# Reading an antibody's contacts with an XRE family regulator

The binder, an antibody Fv, covers a patch of helices and connecting loops on a bacterial XRE family transcriptional regulator, where exposed tryptophans lie among charged side chains. Nothing here is measured in a lab: structures and outcomes alike are computed.

Target: MPTSKRPASDARKVFGIRLREARWERDLTLEDVAEKADMNWSYIAQVERGERNVSIDNLAALADAVDMALPDLLQPLPAGTDDQKTQAVSKKKKQTNG

Starting design: VH: EVQLVESGGGLVQPGGSLRLSCAASGYTSSSGITHWVRQAPGKGLEWIGGIRTGSGKTIFSPKFKGRFTISADTSKNTAYLQMNSLRAEDTAVYYCAREDFLDDRTYWGQGTLVTVSS VL: DIQMTQSPSSLSASVGDRVTITCRASSSSIYYEVHWYQQKPGKAPKLLIYSDNRLLSGVPSRFSGSRSGTDFTLTISSLQPEDFATYYCQQGHDPTLPWTFGQGTKVEIK

Structure prediction before any mutation:
């Protein structure tokens, strides 16, 4: 009985951010990507927000639409952003990135 | 958290020039966009243009192209609005705002007042 | 050349009233999401709702947004004293498109 709703995974968030980054760097609108990927622009907006459980075929289609290899869209986010958030949350303690 | 602070507003004579600054903190992304928006007294919000701070690429409302230019200095996390040939109708509060691919929000500064008066 | 037309331009309402503000895009080719802002005199615009209907953290649940085609709606289900302000819709959070604001809707106390 697979009725449990899965929360957004780190992979959804990473792909969504990387897709949006690639799209912005290429000056592509959501509709430009939608046309290339044969998808609805609102679906792609939701993917970029990490709100969709995306099939591997759709991930591949989106990567092709922004001229990226799929593994490149799954690369971890920069540690600097995470370090700043970690430091802001626990500013009373020195972190190893200092 | 992204924070924006505008500066450089003030009183200027018609025909004069003024440069506004938008200093940003709390972000490291080069693919974000800094926008300039103005609001004349008692009027609505009016978009001037934006700059992708990493590449320096700009987009402008046709109304302002030619008199206003937008630039950025990424080493200072600062964007600029250069305003030339100022007129009385350019009197407004000038805001900078920012969007980034890291979230779905826009962030706004407090605004800086520009008054063009003889 | 997308324009966002807000209606009404102003309204008078009492505390407890349901308030509806509409923003309409001028082109059927609008494929982008709309933000809603609240602005009080002397203050910068404050984002309330992003991506048509998503409330920013800390925004009261009496605020809601919806879309139907090119029509976008901001609703305040039970108006409170702090809600008297001017509201703007905004389109164009895509990197290649200009930002376009509606003209604003001033919500005044009756």
């Amino acid at each position: 009985m697979p009725t449990s709703k899965r929360p957004a995974s780190d992979a959804r968030k990473v792909f969504g951010i990387r897709l949006r980054e690639a799209r912005w760097e290429r000056d592509l609108t959501l509709e430009d990507v939608a046309e290339k990927a044969d998808m609805n622009w609102s679906y792609i907006a939701q993917v970029e927000r990490g709100e969709r459980n995306v099939s591997i075929d759709n991930l591949a289609a989106l990567a092709d639409a922004v001229d990226m290899a799929l593994p490149d869209l799954l690369q971890p986010l920069p540690a600097g952003t995470d370090d700043q958030k970690t430091q802001a949350v626990s500013k009373k303690k020195k972190q190893t990135n200092g | 958290e992204v924070q924006l602070v505008e500066s450089g507003g003030g009183l200027v004579q018609p025909g004069g020039s003024l440069r506004l600054s938008c200093a940003a903190s709390g972000y490291t992304s080069s693919s974000g966009i800094t926008h300039w928006v103005r609001q004349a007294p008692g009027k609505g919000l009016e978009w001037i243009g934006g700059i992708r701070t990493g590449s320096g690429k700009t987009i402008f409302s046709p109304k302002f192209k030619g008199r206003f230019t937008i630039s950025a200095d990424t080493s200072k996390n600062t964007a600029y609005l250069q305003m030339n040939s100022l007129r009385a109708e350019d009197t407004a509060v000038y805001y900078c705002a920012r969007e980034d691919f890291l979230d779905d929000r826009t962030y706004w500064g407090q605004g800086t007042l520009v008054t063009v008066s003889s | 050349d997308i324009q966002m037309t807000q209606s009404p331009s102003s309204l008078s309402a009492s505390v407890g009233d349901r308030v509806t503000i509409t923003c309409r895009a001028s082109s059927s080719s609008i494929y982008y999401e709309v933000h809603w802002y609240q602005q009080k005199p002397g203050k910068a615009p404050k984002l309330l709702i992003y991506s048509d209907n998503r409330l920013l953290s800390g925004v009261p649940s009496r605020f809601s947004g919806s879309r139907s085609g090119t029509d976008f709606t901001l609703t305040i289900s039970s108006l409170q004293p702090e809600d008297f302000a001017t509201y703007y819709c905004q389109q164009g959070h895509d990197p290649t498109l200009p930002w376009t604001f509606g003209q604003g809707t001033k919500v005044e106390i009756k």

Numbering is sequential along each chain. Binder residues are marked VH or VL, and unmarked residues are the target's. Each trial is compared with the parent, the best design so far.

## Trial 1

Problem: VH Phe101, in CDR-H3, packs against Ile17, Arg20, Glu21 and Trp24. Characterise the predicted binding outcome of VH F101G.

Solution: Greatly impaired binding is predicted, and no reliable pose emerges. Glycine probably leaves this stretch of helix uncovered and the loop more flexible.

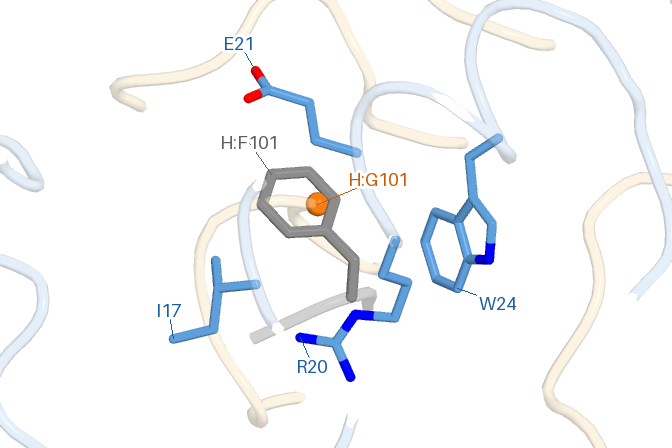
VH F101G beside Ile17, Arg20, Glu21 and Trp24, with the old side chain gray, the new orange and the target blue. Only one of the repeated predictions is pictured each time, with dashes for its possible hydrogen bonds; the description keeps to bonds found in a majority of the models.

## Trial 2

Problem: VH Gly54 has no steady contact, VH Asp104 pairs with Arg20, and VL Asp94 pairs with Arg23 while contacting Thr29 and Leu30. With VH G54N, VH D104N and VL D94N, is predicted binding tightened or loosened?

Solution: Loosened, by the look of it. In a shifted pose, VH Asn54 hydrogen-bonds to Glu21 and VH Asn104 to Arg20, but VL Asn94 only grazes its partners. Losing two salt bridges plausibly outweighs the gains.

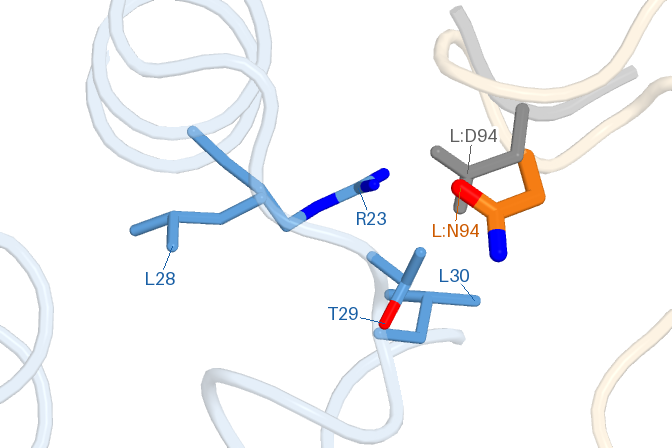
VL D94N beside Arg23, Thr29 and Leu30.

## Trial 3

Problem: VH Phe101 lies against the helix bearing Arg20, and VL Thr96 rests on Asp27. Would VH F101K with VL T96V make the binder better?

Solution: Probably not; it is predicted to be worse, with no dependable pose. Lysine may be a poor substitute for a ring beside positive Arg20, though the valine could contribute.

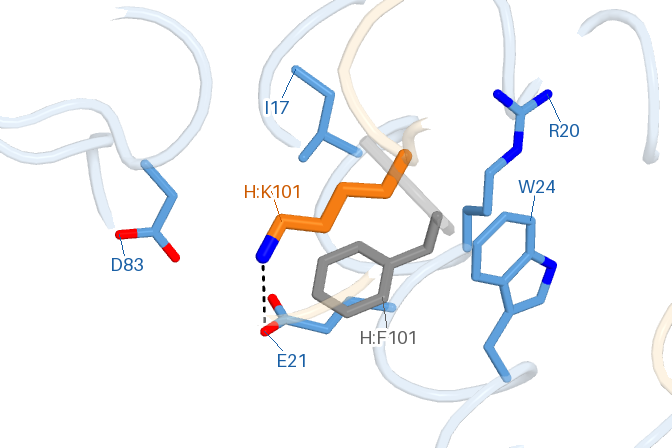
VH F101K beside Ile17, Arg20, Glu21 and Trp24.

## Trial 4

Problem: VH Ser30 has no steady contact, VH Leu102 brushes Ile17, and VL Tyr31 packs on Glu31 and Trp41. Do VH S30D, VH L102Y and VL Y31S make this binder stickier?

Solution: Yes, stickier in the model, and this becomes the parent. The pose shifts, VH Tyr102 reaches Ala88, VL Ser31 keeps both contacts, and VH Asp30 has none that persist. A smaller CDR-L1 residue may allow closer seating, but no mutation can be credited alone.

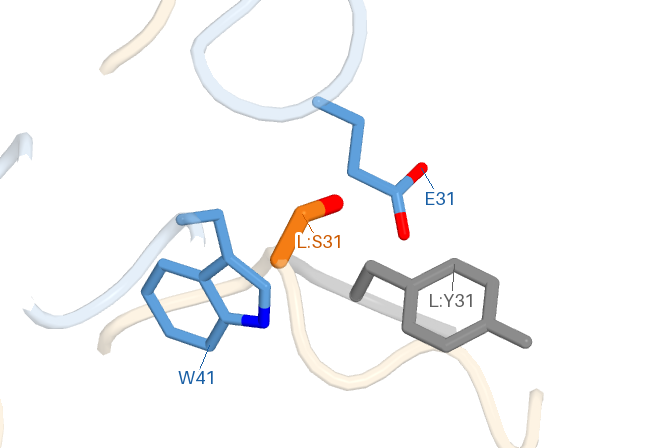
VL Y31S beside Glu31 and Trp41.

## Trial 5

Problem: VH Tyr27 has no steady contact, while VL Arg54 pairs with Glu51 near the like-charged Arg49. Characterise the predicted binding outcome of VH Y27D with VL R54S.

Solution: Binding is predicted to be severely impaired, and the pose is uncertain. The Glu51 bridge may be worth its nearby repulsion, or the tyrosine may support CDR-H1.

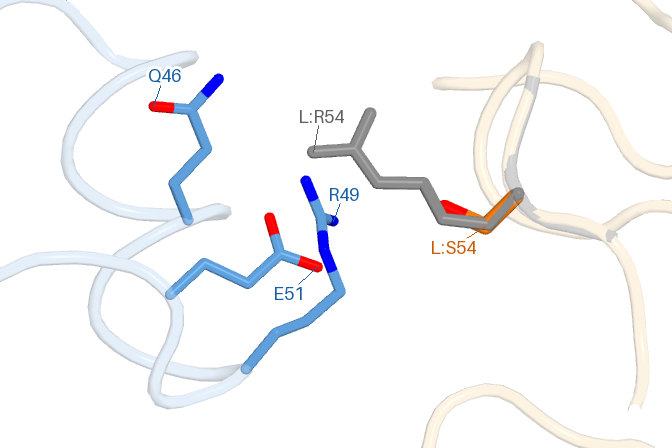
VL R54S, laid onto the parent's pose, beside Arg49 and Glu51.

## Trial 6

Problem: In CDR-L1, VL Ile30 packs and hydrogen-bonds with Trp41, and VL Ser31 touches Glu31 and Trp41. With VL I30W and VL S31Y, is predicted binding tightened or loosened?

Solution: Much loosened, it appears, with no convincing pose. Two adjacent rings may crowd Trp41, although the starting design accommodates the tyrosine alone.

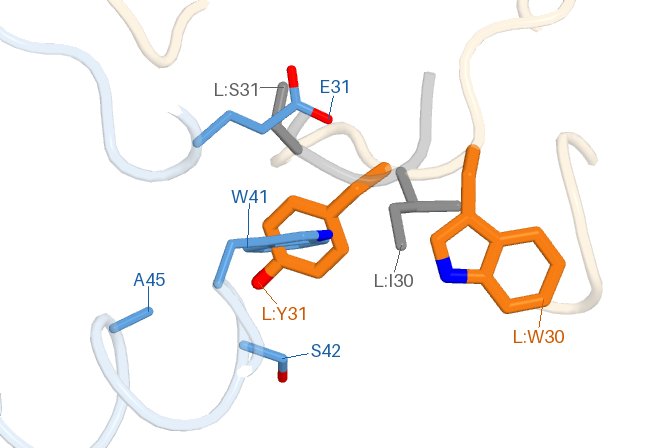
VL I30W and S31Y, laid onto the parent's pose, beside Glu31 and Trp41.

## Trial 7

Problem: VH Arg52, in CDR-H2, pairs with Asp27 and hydrogen-bonds to the Trp24 backbone. VH Phe101 covers the helix from Ile17 to Trp24. Would VH R52L with VH F101W make the binder better?

Solution: Probably, yes; the prediction improves and both are carried forward. VH Leu52 and VH Trp101 each pack on Trp24, the latter also on Arg20 and Glu21. As the pose shifts, VH Ser31 hydrogen-bonds to Glu21 and VH Ser55 to Glu25, while VH Asp104 loses its Arg20 bridge. Nonpolar packing around Trp24 may repay the lost charge pairs.

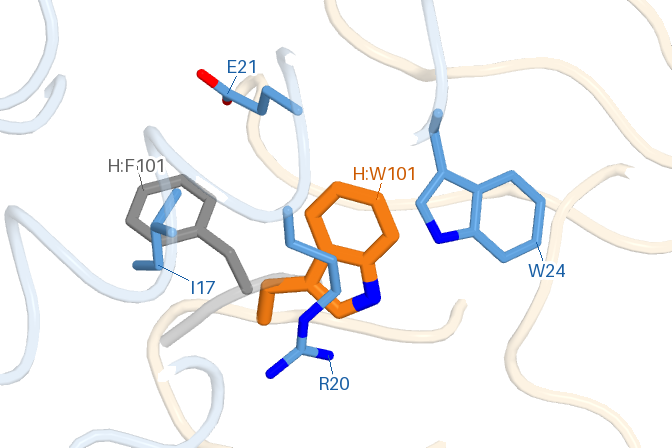
VH F101W, with the old binder laid onto the new pose, beside Arg20, Glu21 and Trp24.

## Trial 8

Problem: VL Glu33 packs on Trp41 and forms a salt bridge with Arg49. Does VL E33L make this binder stickier?

Solution: No, about equally sticky as modelled, so the parent stays. Leucine keeps the Trp41 packing, suggesting that the bridge is dispensable or that nonpolar contact compensates.

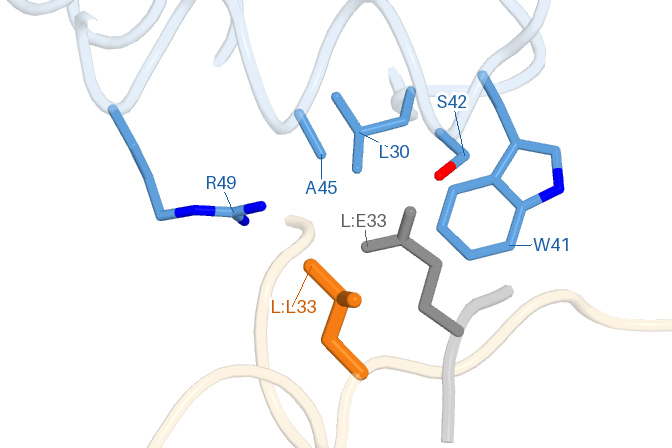
VL E33L beside Trp41 and Arg49.

## Trial 9

Problem: VH Ser31, in CDR-H1, hydrogen-bonds to Glu21. Characterise the predicted binding outcome of VH S31D.

Solution: Strongly impaired binding is expected. In a shifted pose, the aspartate touches Ile17 and pairs with Arg18, but sits near Glu21. Trading a hydrogen bond for repulsion between acids is the likely cost.

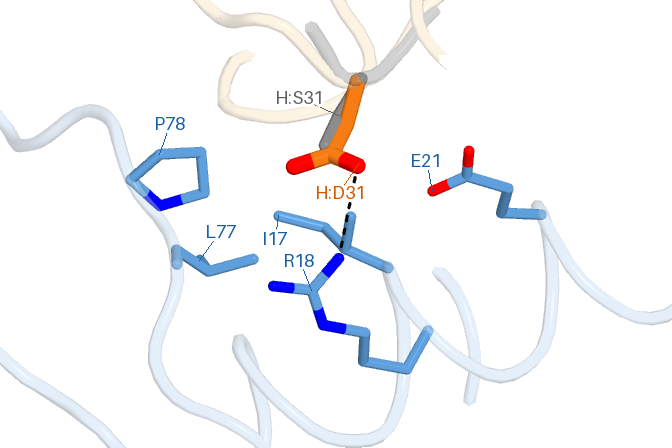
VH S31D, with the old binder laid onto the new pose, beside Ile17, Arg18 and Glu21.

## Trial 10

Problem: VH Trp101 covers Arg20, Glu21 and Trp24, VL Ser31 hydrogen-bonds to Glu31, and VL Asp94 pairs with Arg23. With VH W101Y, VL S31Y and VL D94E, is predicted binding tightened or loosened?

Solution: Sharply loosened, by the look of it, and no trustworthy pose remains. Two mutations keep their chemical class, so shape and reach may matter, but the cause cannot be isolated.

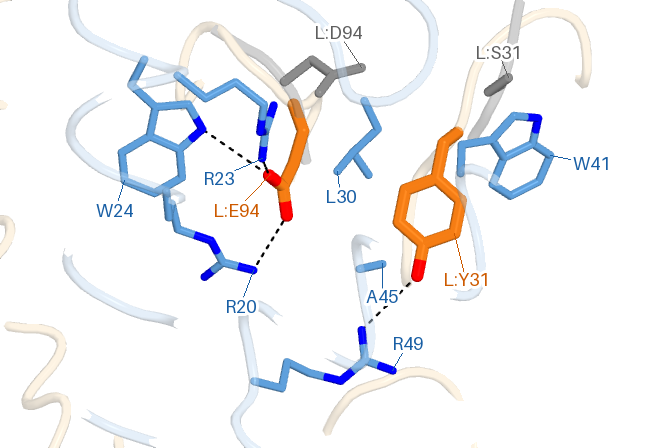
VL S31Y and D94E beside Arg23, Leu30 and Trp41.

## Trial 11

Problem: VH Leu52 packs on Trp24, VH Ser55 hydrogen-bonds to Glu25, and VL Ser51 to Arg49. Would VH L52T, VH S55L and VL S51T make the binder better?

Solution: Probably not; it looks worse in the model. Both threonines scarcely reach their partners, VH Leu55 merely packs on Glu25, and VH Lys57 loses a hydrogen bond to the Trp24 backbone. These small losses probably add up.

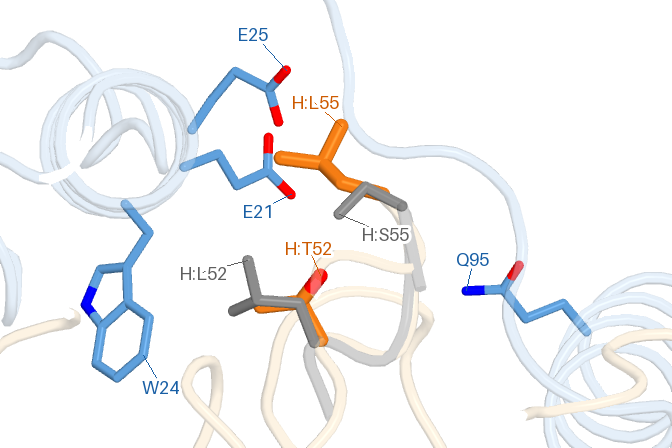
VH L52T and S55L beside Trp24 and Glu25.

## Trial 12

Problem: VH Asp104, in CDR-H3, now forms a salt bridge with Lys13. Does VH D104E make this binder stickier?

Solution: Yes, it is predicted to be stickier and becomes the parent. Glutamate pairs with both Lys13 and Arg20 and packs on Arg49, while VL Ile30 gains a backbone hydrogen bond to Trp41. One extra methylene apparently lets the acid serve two positive groups.

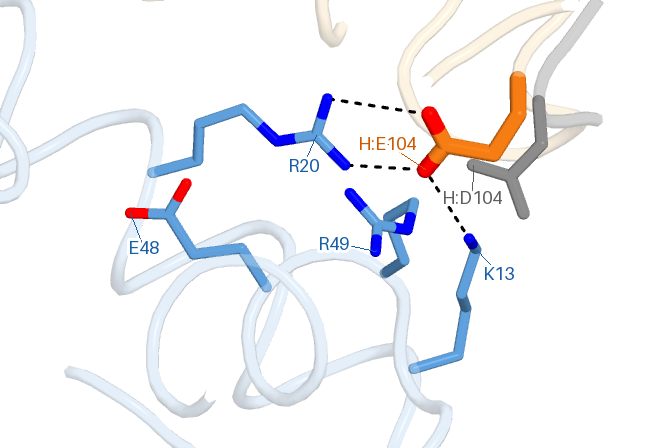
VH D104E beside Lys13, Arg20 and Arg49.

## Trial 13

Problem: VH Trp101 covers Arg20, Glu21 and Trp24, VL Ser31 touches Leu30, Glu31 and Trp41, and VL Asp94 pairs with Arg23. Characterise the predicted binding outcome of VH W101E, VL S31M and VL D94M.

Solution: Heavily impaired binding is predicted, without a credible pose. Removing a ring, placing an acid near Glu21 and giving up a salt bridge could each contribute.

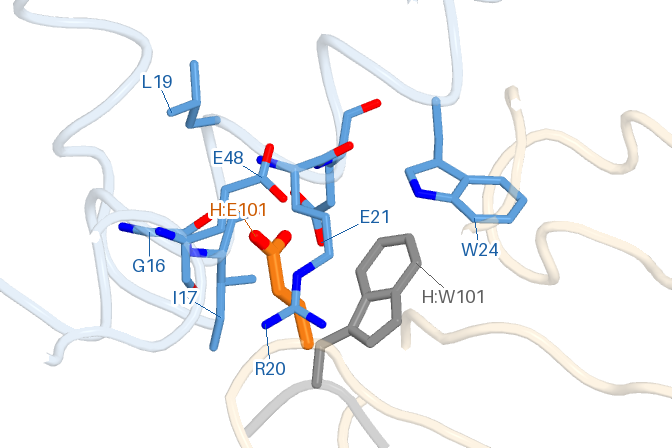
VH W101E, laid onto the parent's pose, beside Arg20, Glu21 and Trp24.

## Trial 14

Problem: Next to VH Trp101 and its contacts with Arg20, Glu21 and Trp24, VH Tyr102 packs on Lys13, Ile17 and Leu77. With VH W101F and VH Y102L, is predicted binding tightened or loosened?

Solution: Greatly loosened, it seems. VH Phe101 gains Ile17 but misses Trp24, and VH Leu102 packs only on Ile17. Both retain backbone hydrogen bonds to Lys13, so reduced side-chain coverage is the likelier explanation.

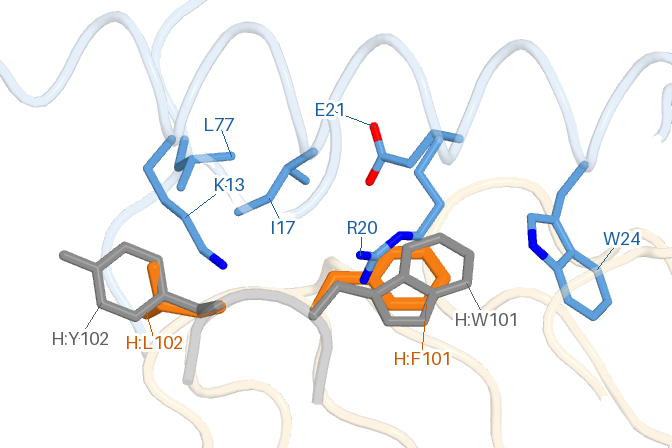
VH W101F and Y102L beside Lys13, Ile17, Trp24 and Leu77.

## Trial 15

Problem: VH Ile33 packs on Trp24, framework VL Tyr50 on Arg49, and VL Pro95 on Trp24, Asp27 and Leu28. Would VH I33E, VL Y50L and VL P95A make the binder better?

Solution: Probably not; it is predicted to be far worse. The pose shifts, VL Leu50 leaves Arg49, VL Ala95 keeps only Trp24, and VH Lys57 loses hydrogen bonds to the target's backbone. VH Glu33 still touches Trp24, but its charge probably suits that nonpolar setting poorly.

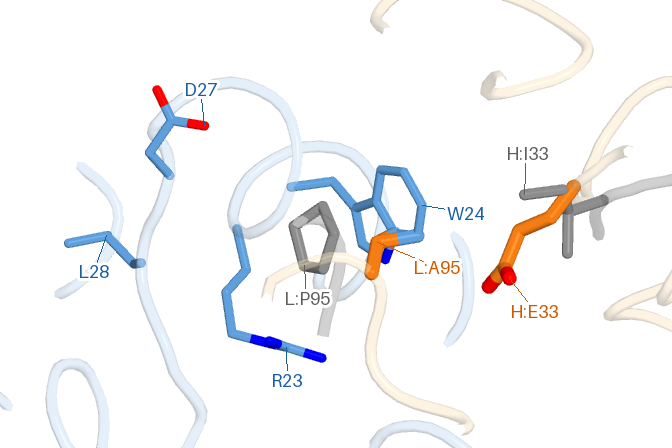
VH I33E and VL P95A beside Trp24, Asp27 and Leu28.

## What this target wants

The best design comes from trial 12 and is predicted to bind far better than the start. It carries VH S30D, R52L, F101W, L102Y and D104E, plus VL Y31S.

Final design: VH: EVQLVESGGGLVQPGGSLRLSCAASGYTSDSGITHWVRQAPGKGLEWIGGILTGSGKTIFSPKFKGRFTISADTSKNTAYLQMNSLRAEDTAVYYCAREDWYDERTYWGQGTLVTVSS VL: DIQMTQSPSSLSASVGDRVTITCRASSSSISYEVHWYQQKPGKAPKLLIYSDNRLLSGVPSRFSGSRSGTDFTLTISSLQPEDFATYYCQQGHDPTLPWTFGQGTKVEIK

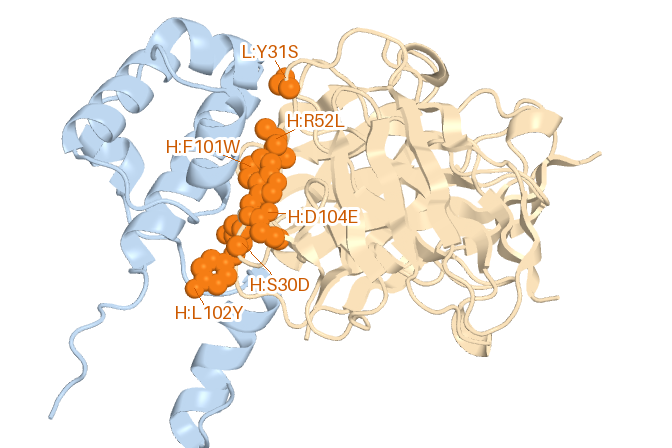
The final complex, with the target pale blue, the binder pale orange and the changed side chains as orange spheres.

The predictions favor large aromatics at VH 101 and 102, covering the helix from Lys13 to Trp24, with nonpolar VH Ile33, VH Leu52 and VL Pro95 around Trp24. They favor acids that reach positive partners: VH Glu104 for Lys13 and Arg20, and VL Asp94 for Arg23. Serines suit VH 31 and 55, facing Glu21 and Glu25, and VL 31, beside Trp41. VL 33 accepts glutamate or leucine.

They disfavor glycine at VH 101 and an acid at VH 31. Less certainly, since these mutations come in groups, they argue against charge at VH 101 or VH 33, added bulk at VL 30 and 31, and replacing VL Asp94 or VL Arg54.